# Side-chain edits in a minibinder against a HEPN domain protein

The site on this HEPN domain protein from Pseudomonadota posed a mixed chemical problem. Its helices exposed aromatic and aliphatic side chains among charged ones, and the neighbouring loops were rich in carboxylates. A binder had to cover the nonpolar surface without stripping water from polar groups and leaving them unpaired.

Target sequence: MNSQLDHANGLLTKARDDFFVVRRLAGEADAPGWVLGFHAEQAVEKALKAVLSNANVVYPRTHNLVMLVELLRQAQQTLPPNADELGQLVPYGVVLRYEELPDDEPPLCEPTWFIDIVEQTLAWATASLEQRD

The starting design was a 65-residue minibinder that met the site with two helices.

Starting sequence: SESAQVREIFRKFRAALRELKRKLAAAAREAAENPDITEDEYQDTKEDLMDDIVRAIVRLVEQLN

Predicted complex (target, then binder):
Amino acid sequence: MNSQLDHANGLLTKARDDFFVVRRLAGEADAPGWVLGFHAEQAVEKALKAVLSNANVVYPRTHNLVMLVELLRQAQQTLPPNADELGQLVPYGVVLRYEELPDDEPPLCEPTWFIDIVEQTLAWATASLEQRD
Amino acid sequence: SESAQVREIFRKFRAALRELKRKLAAAAREAAENPDITEDEYQDTKEDLMDDIVRAIVRLVEQLN
Repeated sequence: MNSQLDHANGLLTKARDDFFVVRRLAGEADAPGWVLGFHAEQAVEKALKAVLSNANVVYPRTHNLVMLVELLRQAQQTLPPNADELGQLVPYGVVLRYEELPDDEPPLCEPTWFIDIVEQTLAWATASLEQRD
Repeated sequence: SESAQVREIFRKFRAALRELKRKLAAAAREAAENPDITEDEYQDTKEDLMDDIVRAIVRLVEQLN
């Protein structure tokens, strides 16, 4: 049993759960933008950590996606598509630190942007784990 | 209706997030007051709480499938 791959696959399974929420709710007019952003950030964060874990790269317990991308670069791993856009998700990773959650705040980005960024990142992470040989 | 189901899910999601925030505050207080709790153990607790909320939200959203 390969514990690194098992841990990485566990993270991807959790990331796909977050993607399910994004996909299902992106078309809902009543979905607050922070919900989409929160789950998109979680999915991308877990996907990045899955690839780092499978590559034996120790990463800090952080929501800073830019730092996780830099760790991939320093470890000479491939980077996800649109790696330079992932910083736009960082504010959503700290949504639970907001004093109040707005009830009807519109999303800051188009719902399809959240779907695309997560889908591309999960596809990259899946392919990266399949090419670990 | 699907719109009513979605509004109910967001109502439950907001309630779950309020409960999560309470649990995070309690974990922070326990870590500050109990010297036997390591920084790593505290961070593990926070990560577990975050994973719990995601699983709860997935279960709520699955009711729309």

All structures and binding effects described here were computed, not measured. A script chose the edits to the binder, and each mutant was built from and compared with the current lead, initially the starting design.

## Mutant 1

Glutamate in place of Asp44 yielded a binder predicted to grip the target less firmly than the current lead. On the binder's second helix, Asp44 had formed a salt bridge with target Arg61. Glutamate kept the charge and added a methylene, but the mutant could not be placed reliably on the target, so the cause remained uncertain. The edit was dropped.

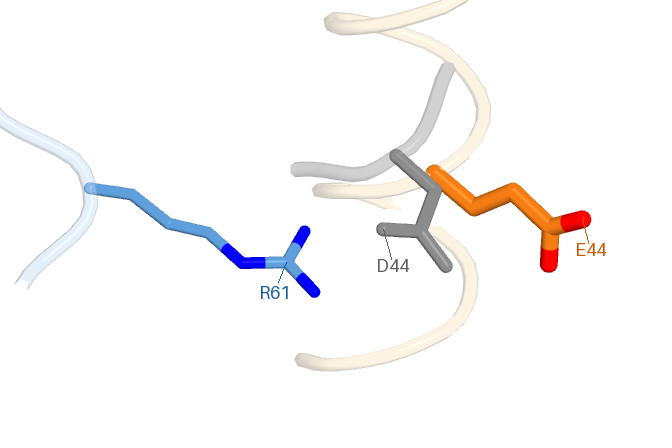
Glutamate (new, orange) in place of Asp44 (old, gray) near target Arg61 (blue), with the mutant laid onto the earlier pose. These views use one predicted model apiece and draw its polar contacts as dashes; the text follows the consensus of the predictions, so the two can differ.

## Mutant 2

Against the current lead, the mutant with phenylalanine in place of Val58 won on predicted affinity. Valine had rested against target Asp17 and Phe20, whereas the ring reached Asp17, Val21 and His39. Its longer reach may have outweighed losses elsewhere, including the salt bridge from binder Glu47 to target Arg61. This mutant became the current lead.

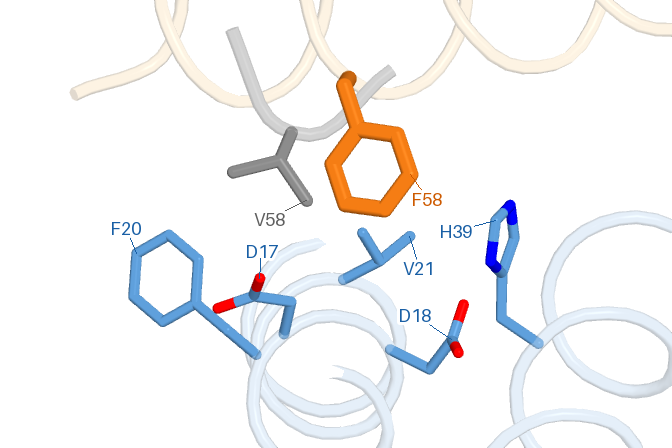
Phenylalanine in place of Val58, with target Asp17, Asp18, Phe20, Val21 and His39.

## Mutant 3

For predicted binding, tyrosine in place of Phe13 together with valine in place of Phe58 was highly beneficial. The binder shifted, and where Phe13 had touched target Pro32, tyrosine lay against Trp34, Val35 and His39 and hydrogen-bonded to the histidine. Binder Val58 returned to target Asp17 and Phe20.

Because position 58 had reverted, only Tyr13 separated this mutant from the starting design, and it accounted for the advance over that design. Its ring probably covered nonpolar surface while its hydroxyl satisfied a polar neighbour. Both edits were carried forward.

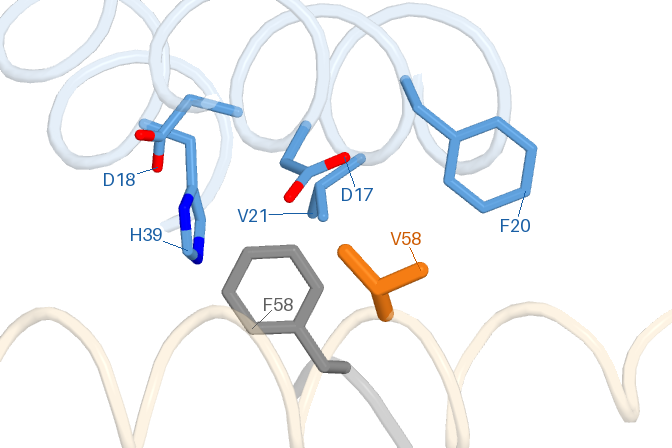
Valine in place of Phe58, with target Asp17, Asp18, Phe20, Val21 and His39.

## Mutant 4

By the model's reckoning, the mutant with alanine in place of Glu30 was about as good a binder as the current lead. Neither side chain at this first-helix position made a lasting contact with the target, consistent with the lack of effect. The edit was not retained.

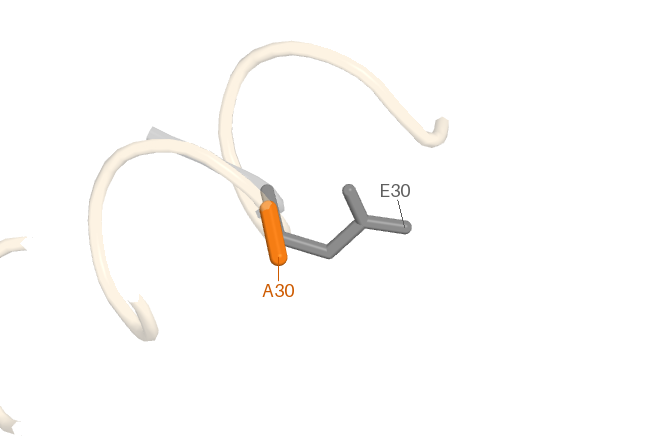
Alanine in place of Glu30, with no target residue near enough to draw.

## Mutant 5

With methionine in place of Lys21 and histidine in place of Val54, the modelled interface became weaker. Methionine lay along target Leu96 and the loop from Tyr98 to Leu101 but lacked lysine's hydrogen bonds to the backbone of Tyr98 and Glu99. Histidine traded valine's packing against target Asp18 for a hydrogen bond to it and contact with Asp17. Either edit could have been responsible, and neither was kept.

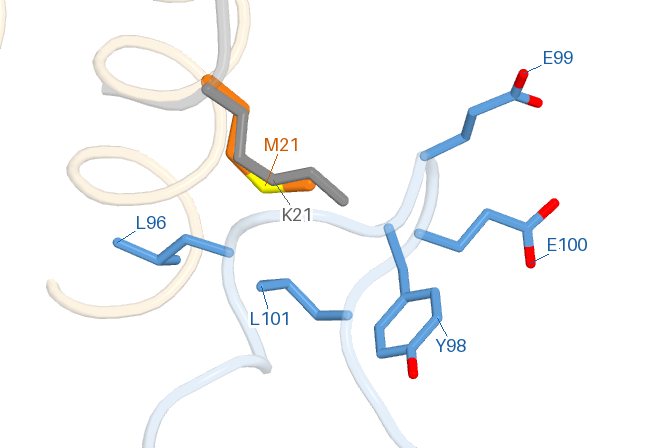
Methionine in place of Lys21, with target Leu96, Tyr98, Glu99, Glu100 and Leu101.

## Mutant 6

Arginine in place of Glu2 and valine in place of Phe10 yielded a binder expected to hold the target more firmly than the current lead. Near the binder's amino terminus, Glu2 had lacked a steady partner, whereas arginine formed a salt bridge with target Glu28. Valine kept the contact with target Pro32 but gave up those with Leu25, Ala31 and Val35. Charge pairing or reduced bulk may have helped, though the two were not separated. The pair passed into the current lead.

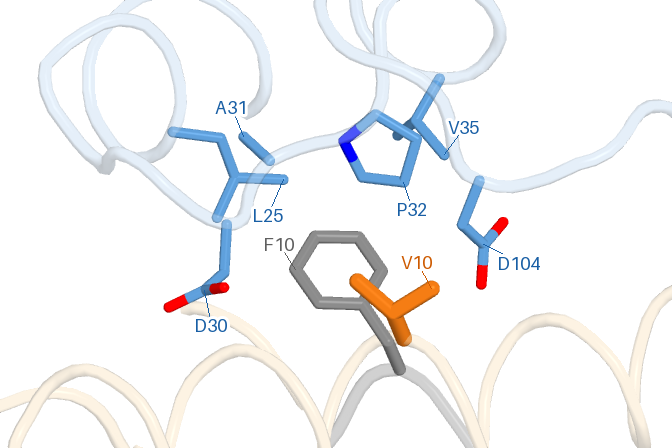
Valine in place of Phe10, with target Leu25, Asp30, Ala31, Pro32, Val35 and Asp104.

## Mutant 7

Against the current lead, the mutant with asparagine in place of Arg2 won on computed affinity. Asparagine stayed against target Glu28, with a hydrogen bond replacing the salt bridge, and binder Gln43 gained a hydrogen bond to target Arg61. A positive charge thus appeared unnecessary at position 2, where a compact amide may have fitted better. The edit was carried forward.

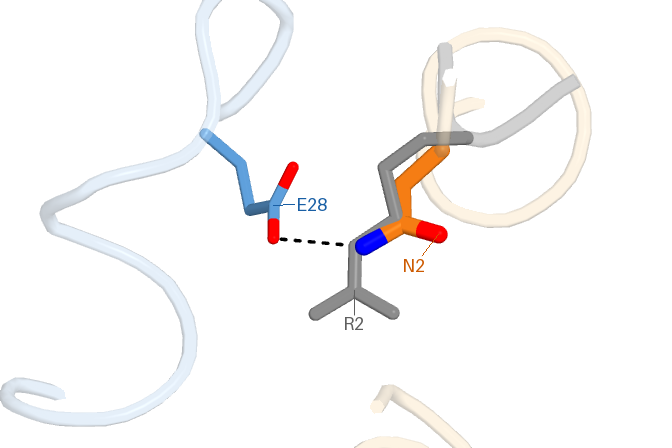
Asparagine in place of Arg2, with target Glu28.

## Mutant 8

For modelled binding, glutamine in place of Ile57 was harmful. This second-helix residue still touched target Val21 and now also reached His39, while binder Glu47 switched its salt bridge from target Lys14 to Arg61. Setting a polar amide against nonpolar surface probably cost more than the added contact returned. Isoleucine was retained.

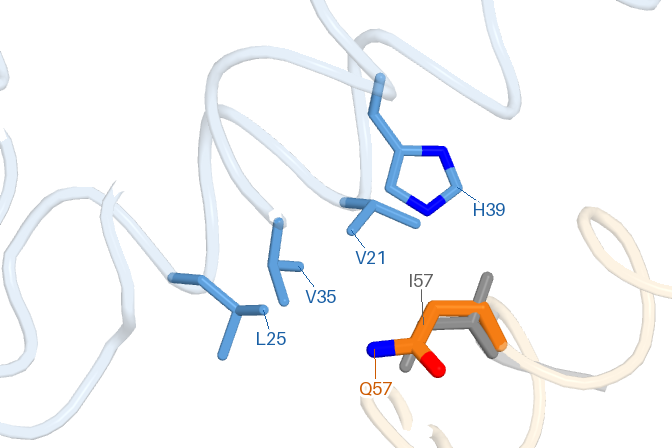
Glutamine in place of Ile57, with target Val21, Leu25, Val35 and His39.

## Mutant 9

By the model's reckoning, alanine in place of Val6 gave a far weaker binder than the current lead. Early in the first helix, valine had nestled against target Glu28 and Asp30, but alanine only grazed Glu28. Binder Asn2 also lost its hold on that glutamate, suggesting that valine's bulk helped seat this end of the helix. The edit was discarded.

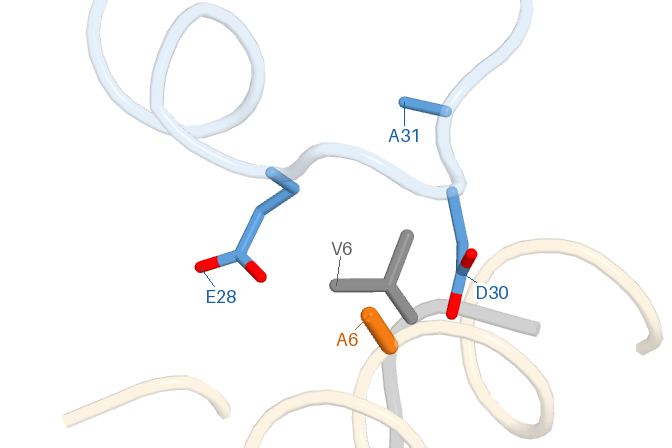
Alanine in place of Val6, with target Glu28, Asp30 and Ala31.

## Mutant 10

With tyrosine in place of Arg7 and tryptophan in place of Asn65, the predicted interface became much weaker. Arginine had formed a salt bridge with target Asp30, and the terminal asparagine had brushed target Arg24. Neither aromatic replacement found a stable partner, and binder Ser3 lost its hydrogen bond to target Asp30. Disengagement from that aspartate was a plausible cause, although neither edit was tested alone. Both were dropped.

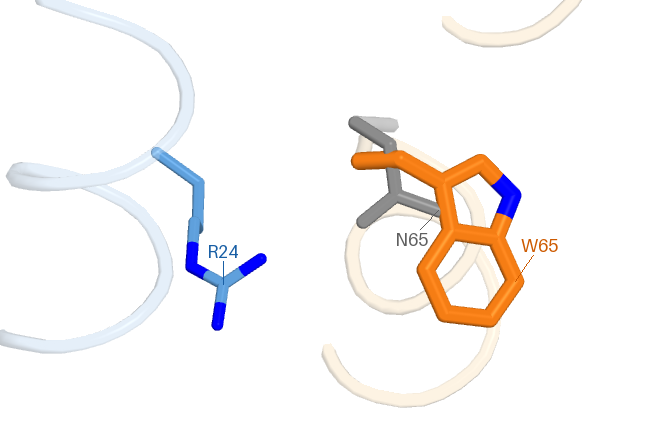
Tryptophan in place of Asn65, with target Arg24.

## Mutant 11

Lysine in place of Ser3 and glutamate in place of Leu64 yielded a binder predicted to grip far less firmly than the current lead. Despite its complementary charge, lysine scarcely reached target Asp30, to which serine had hydrogen-bonded. Near the binder's other end, position 64 lost the hydrogen bond between its backbone and target Arg24. The penalty could not be divided between the edits, and the current lead stood.

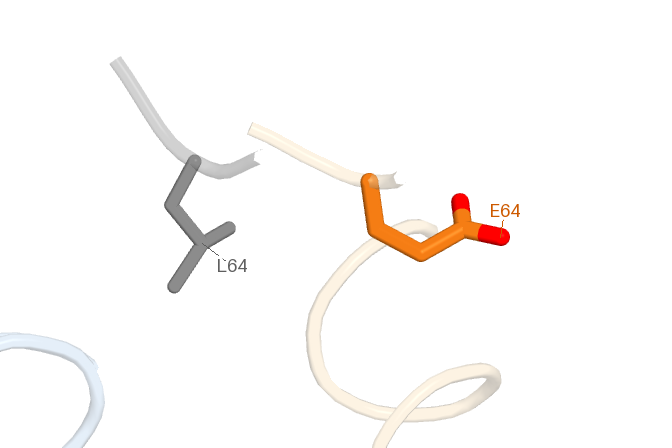
Glutamate in place of Leu64, with the old binder laid onto the new pose and no target residue near enough to draw.

## Mutant 12

Against the current lead, the mutant with isoleucine in place of Arg14 lost heavily on predicted affinity. From the first helix, arginine had touched target Trp34 and Leu101, hydrogen-bonded to the Pro102 backbone and formed a salt bridge with Asp104. Isoleucine retained only the tryptophan contact, presumably lacking the length and polar tip to engage the acidic loop. Arginine stayed.

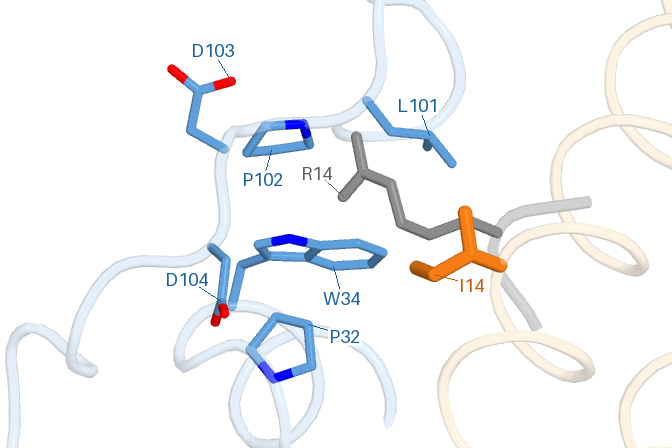
Isoleucine in place of Arg14, with target Pro32, Trp34 and Leu101 through Asp104.

## Mutant 13

For computed binding, tyrosine in place of Asn2 was very harmful. Like asparagine, it lay against target Glu28 and hydrogen-bonded to it, and it added a bond to Arg24. Binder Gln43 lost its hydrogen bond to target Arg61, and binder Val61 its contact with target Val21, but these changes did not readily explain so large a penalty. The edit was rejected.

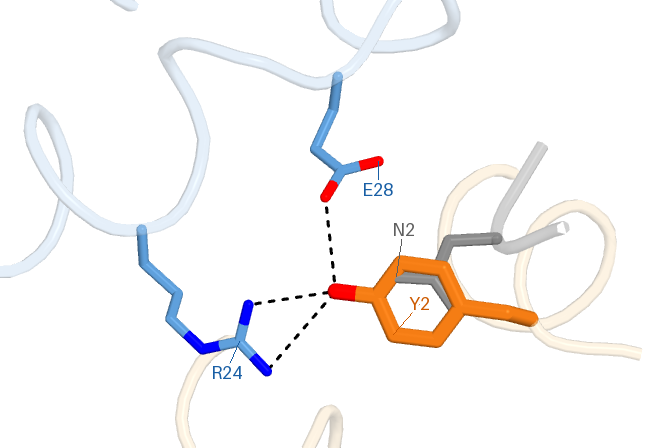
Tyrosine in place of Asn2, with target Arg24 and Glu28.

## Mutant 14

By the model's reckoning, tryptophan in place of Val61 made a much weaker binder than the current lead. Late in the second helix, valine had fitted among target Phe20, Val21, Arg24 and Leu25. Tryptophan reached only Phe20 and Arg24, and the binder shifted, losing hydrogen bonds from its Asn2 and Ser3. The indole was probably too large for the space, and valine was kept.

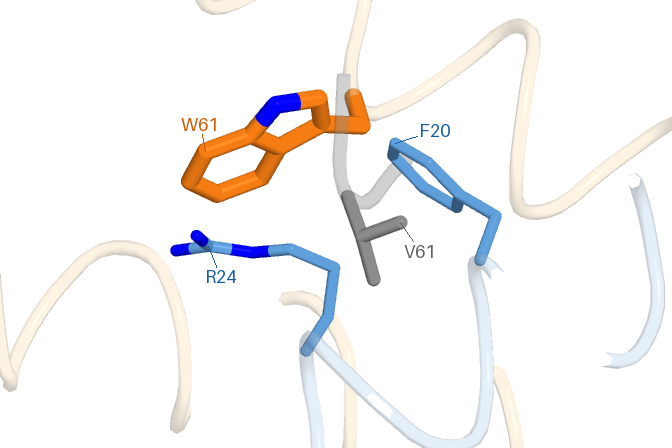
Tryptophan in place of Val61 near target Phe20 and Arg24, with the old binder laid onto the new pose.

## Mutant 15

With lysine in place of Leu17 and arginine in place of Lys21, the computed interface became far weaker. Position 17 kept its contact with target Trp34 but exchanged Leu101 for Leu96. Binder Arg21 still bonded to the backbone of target Tyr98 but lost Glu99 and Leu96. A charge at a nonpolar contact, altered donor geometry, or both may have been responsible. Neither edit was adopted.

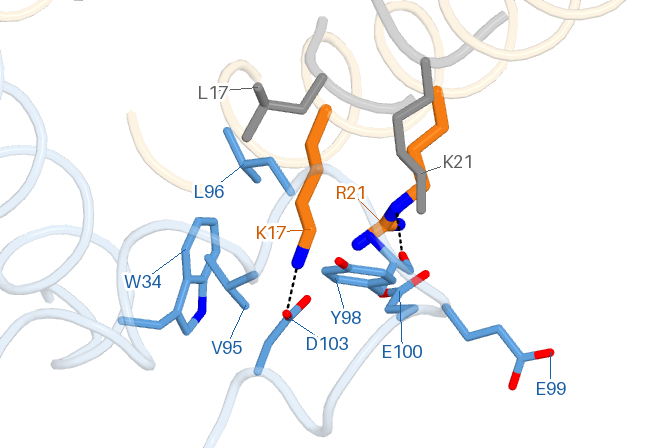
Lysine in place of Leu17 and arginine in place of Lys21, with target residues including Trp34, Leu96, Tyr98 and Glu99.

## Mutant 16

Proline in place of Tyr13 yielded a binder expected to hold the target far less firmly than the current lead. Proline merely skimmed target Leu25 and Val35, forfeiting the ring's packing and the hydrogen bond to His39, and the pose moved. Lacking a backbone amide hydrogen, it may also have disturbed the first helix. Tyrosine remained.

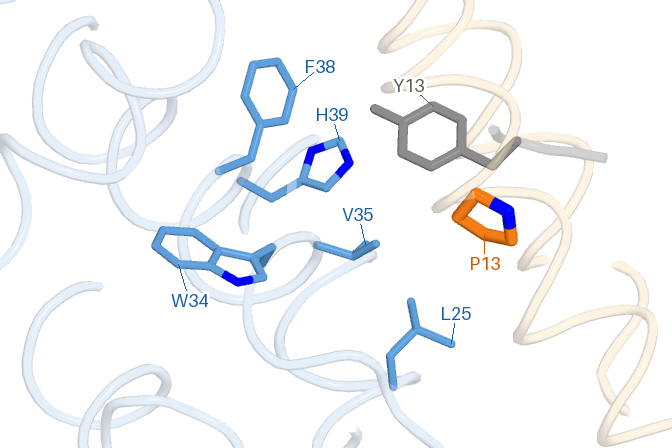
Proline in place of Tyr13, with target Leu25, Trp34, Val35, Phe38 and His39.

## Mutant 17

Against the current lead, the mutant with phenylalanine in place of Leu20 lost by a wide margin on modelled affinity. Both side chains made only glancing contact with target Leu96, which left the result unexplained locally. Binder Asn2 parted from target Glu28 and binder Arg14 from target Trp34, so the ring may have acted indirectly on the first helix. The edit was dropped.

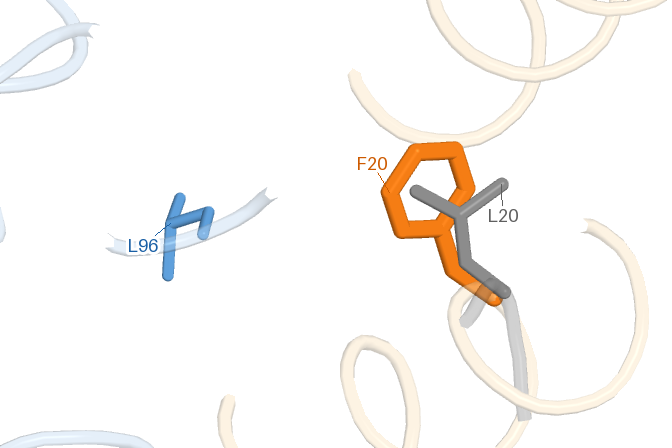
Phenylalanine in place of Leu20, with target Leu96.

## Mutant 18

For predicted binding, histidine in place of Lys21 was harmful. Histidine hydrogen-bonded to the backbone of target Leu96 and touched Glu99, but did not reproduce lysine's bonds to the Tyr98 and Glu99 backbone. Methionine and arginine had also failed to preserve that pairing, suggesting that lysine's flexible chain and terminal amine suited this loop. The current lead was unchanged.

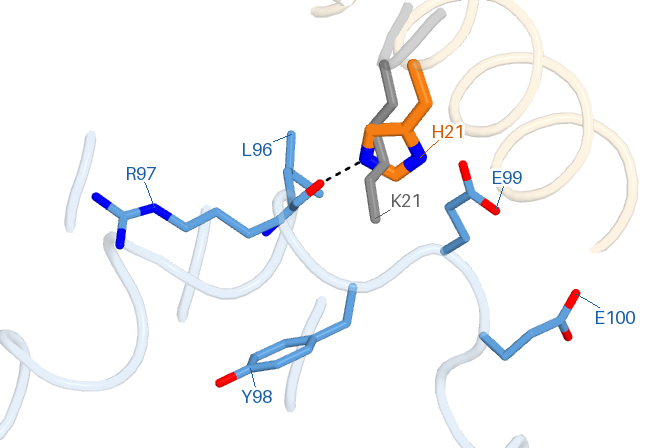
Histidine in place of Lys21, with target Leu96 through Glu100.

## Mutant 19

By the model's reckoning, the mutant with aspartate in place of Glu47 and lysine in place of Glu62 bound about as well as the current lead. Position 47 moved its salt bridge from target Lys14 to Arg61, and position 62 stayed against target Phe20 despite the reversed charge. These second-helix positions appeared tolerant, although opposing effects could have cancelled. Neither edit was carried forward.

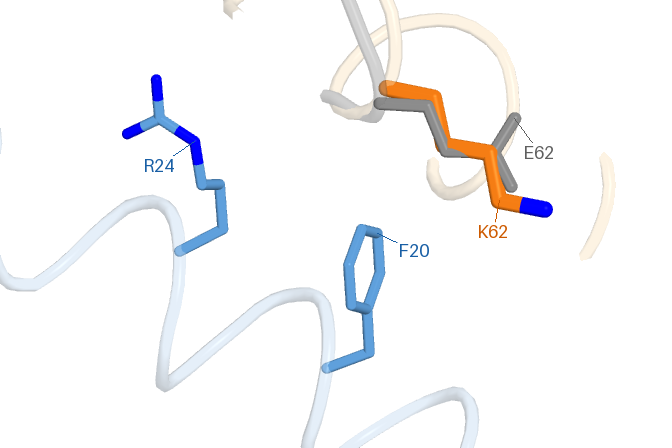
Lysine in place of Glu62, with target Phe20 and Arg24.

## The resulting design and the target's preferences

Mutant 7 was the best design overall and was predicted to bind far better than the starting design. It carried asparagine in place of Glu2, valine in place of Phe10 and tyrosine in place of Phe13.

Final sequence: SNSAQVREIVRKYRAALRELKRKLAAAAREAAENPDITEDEYQDTKEDLMDDIVRAIVRLVEQLN

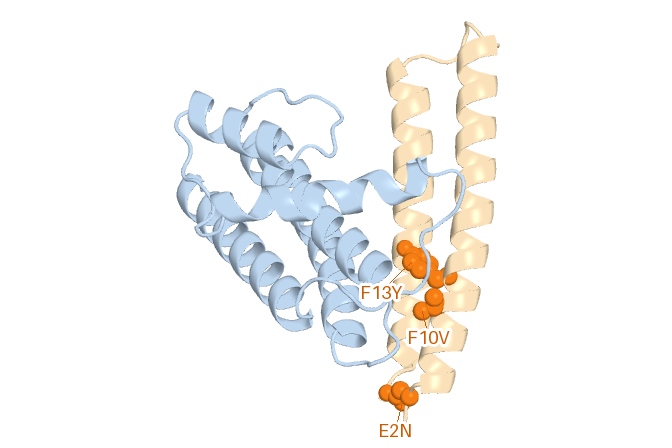
The final complex, with the target in pale blue, the binder in pale orange and side chains differing from the start as orange spheres.

On the binder's first helix, the predictions favored tyrosine at position 13, combining aromatic packing with a hydrogen bond to target His39. They also favored long, positively charged donors facing the acidic loop: arginine at 14 for target Pro102 and Asp104, and lysine at 21 for the backbone of target Tyr98 and Glu99. Beside target Glu28, they preferred a compact amide at position 2 and valine over alanine at 6. Support for binder Ser3, Arg7, Val10 and Leu17 came only from paired edits.

On the second helix, the predictions favored moderately sized aliphatic side chains, Ile57 and Val61, against the nonpolar patch around target Val21. Binder positions 30, 47 and 62 tolerated the edits tried. The changes to avoid, as modelled, were large rings at 2, 20 and 61, a polar amide at 57, proline at 13, and loss of the hydrogen bonds that reached the target's loop from 14 and 21.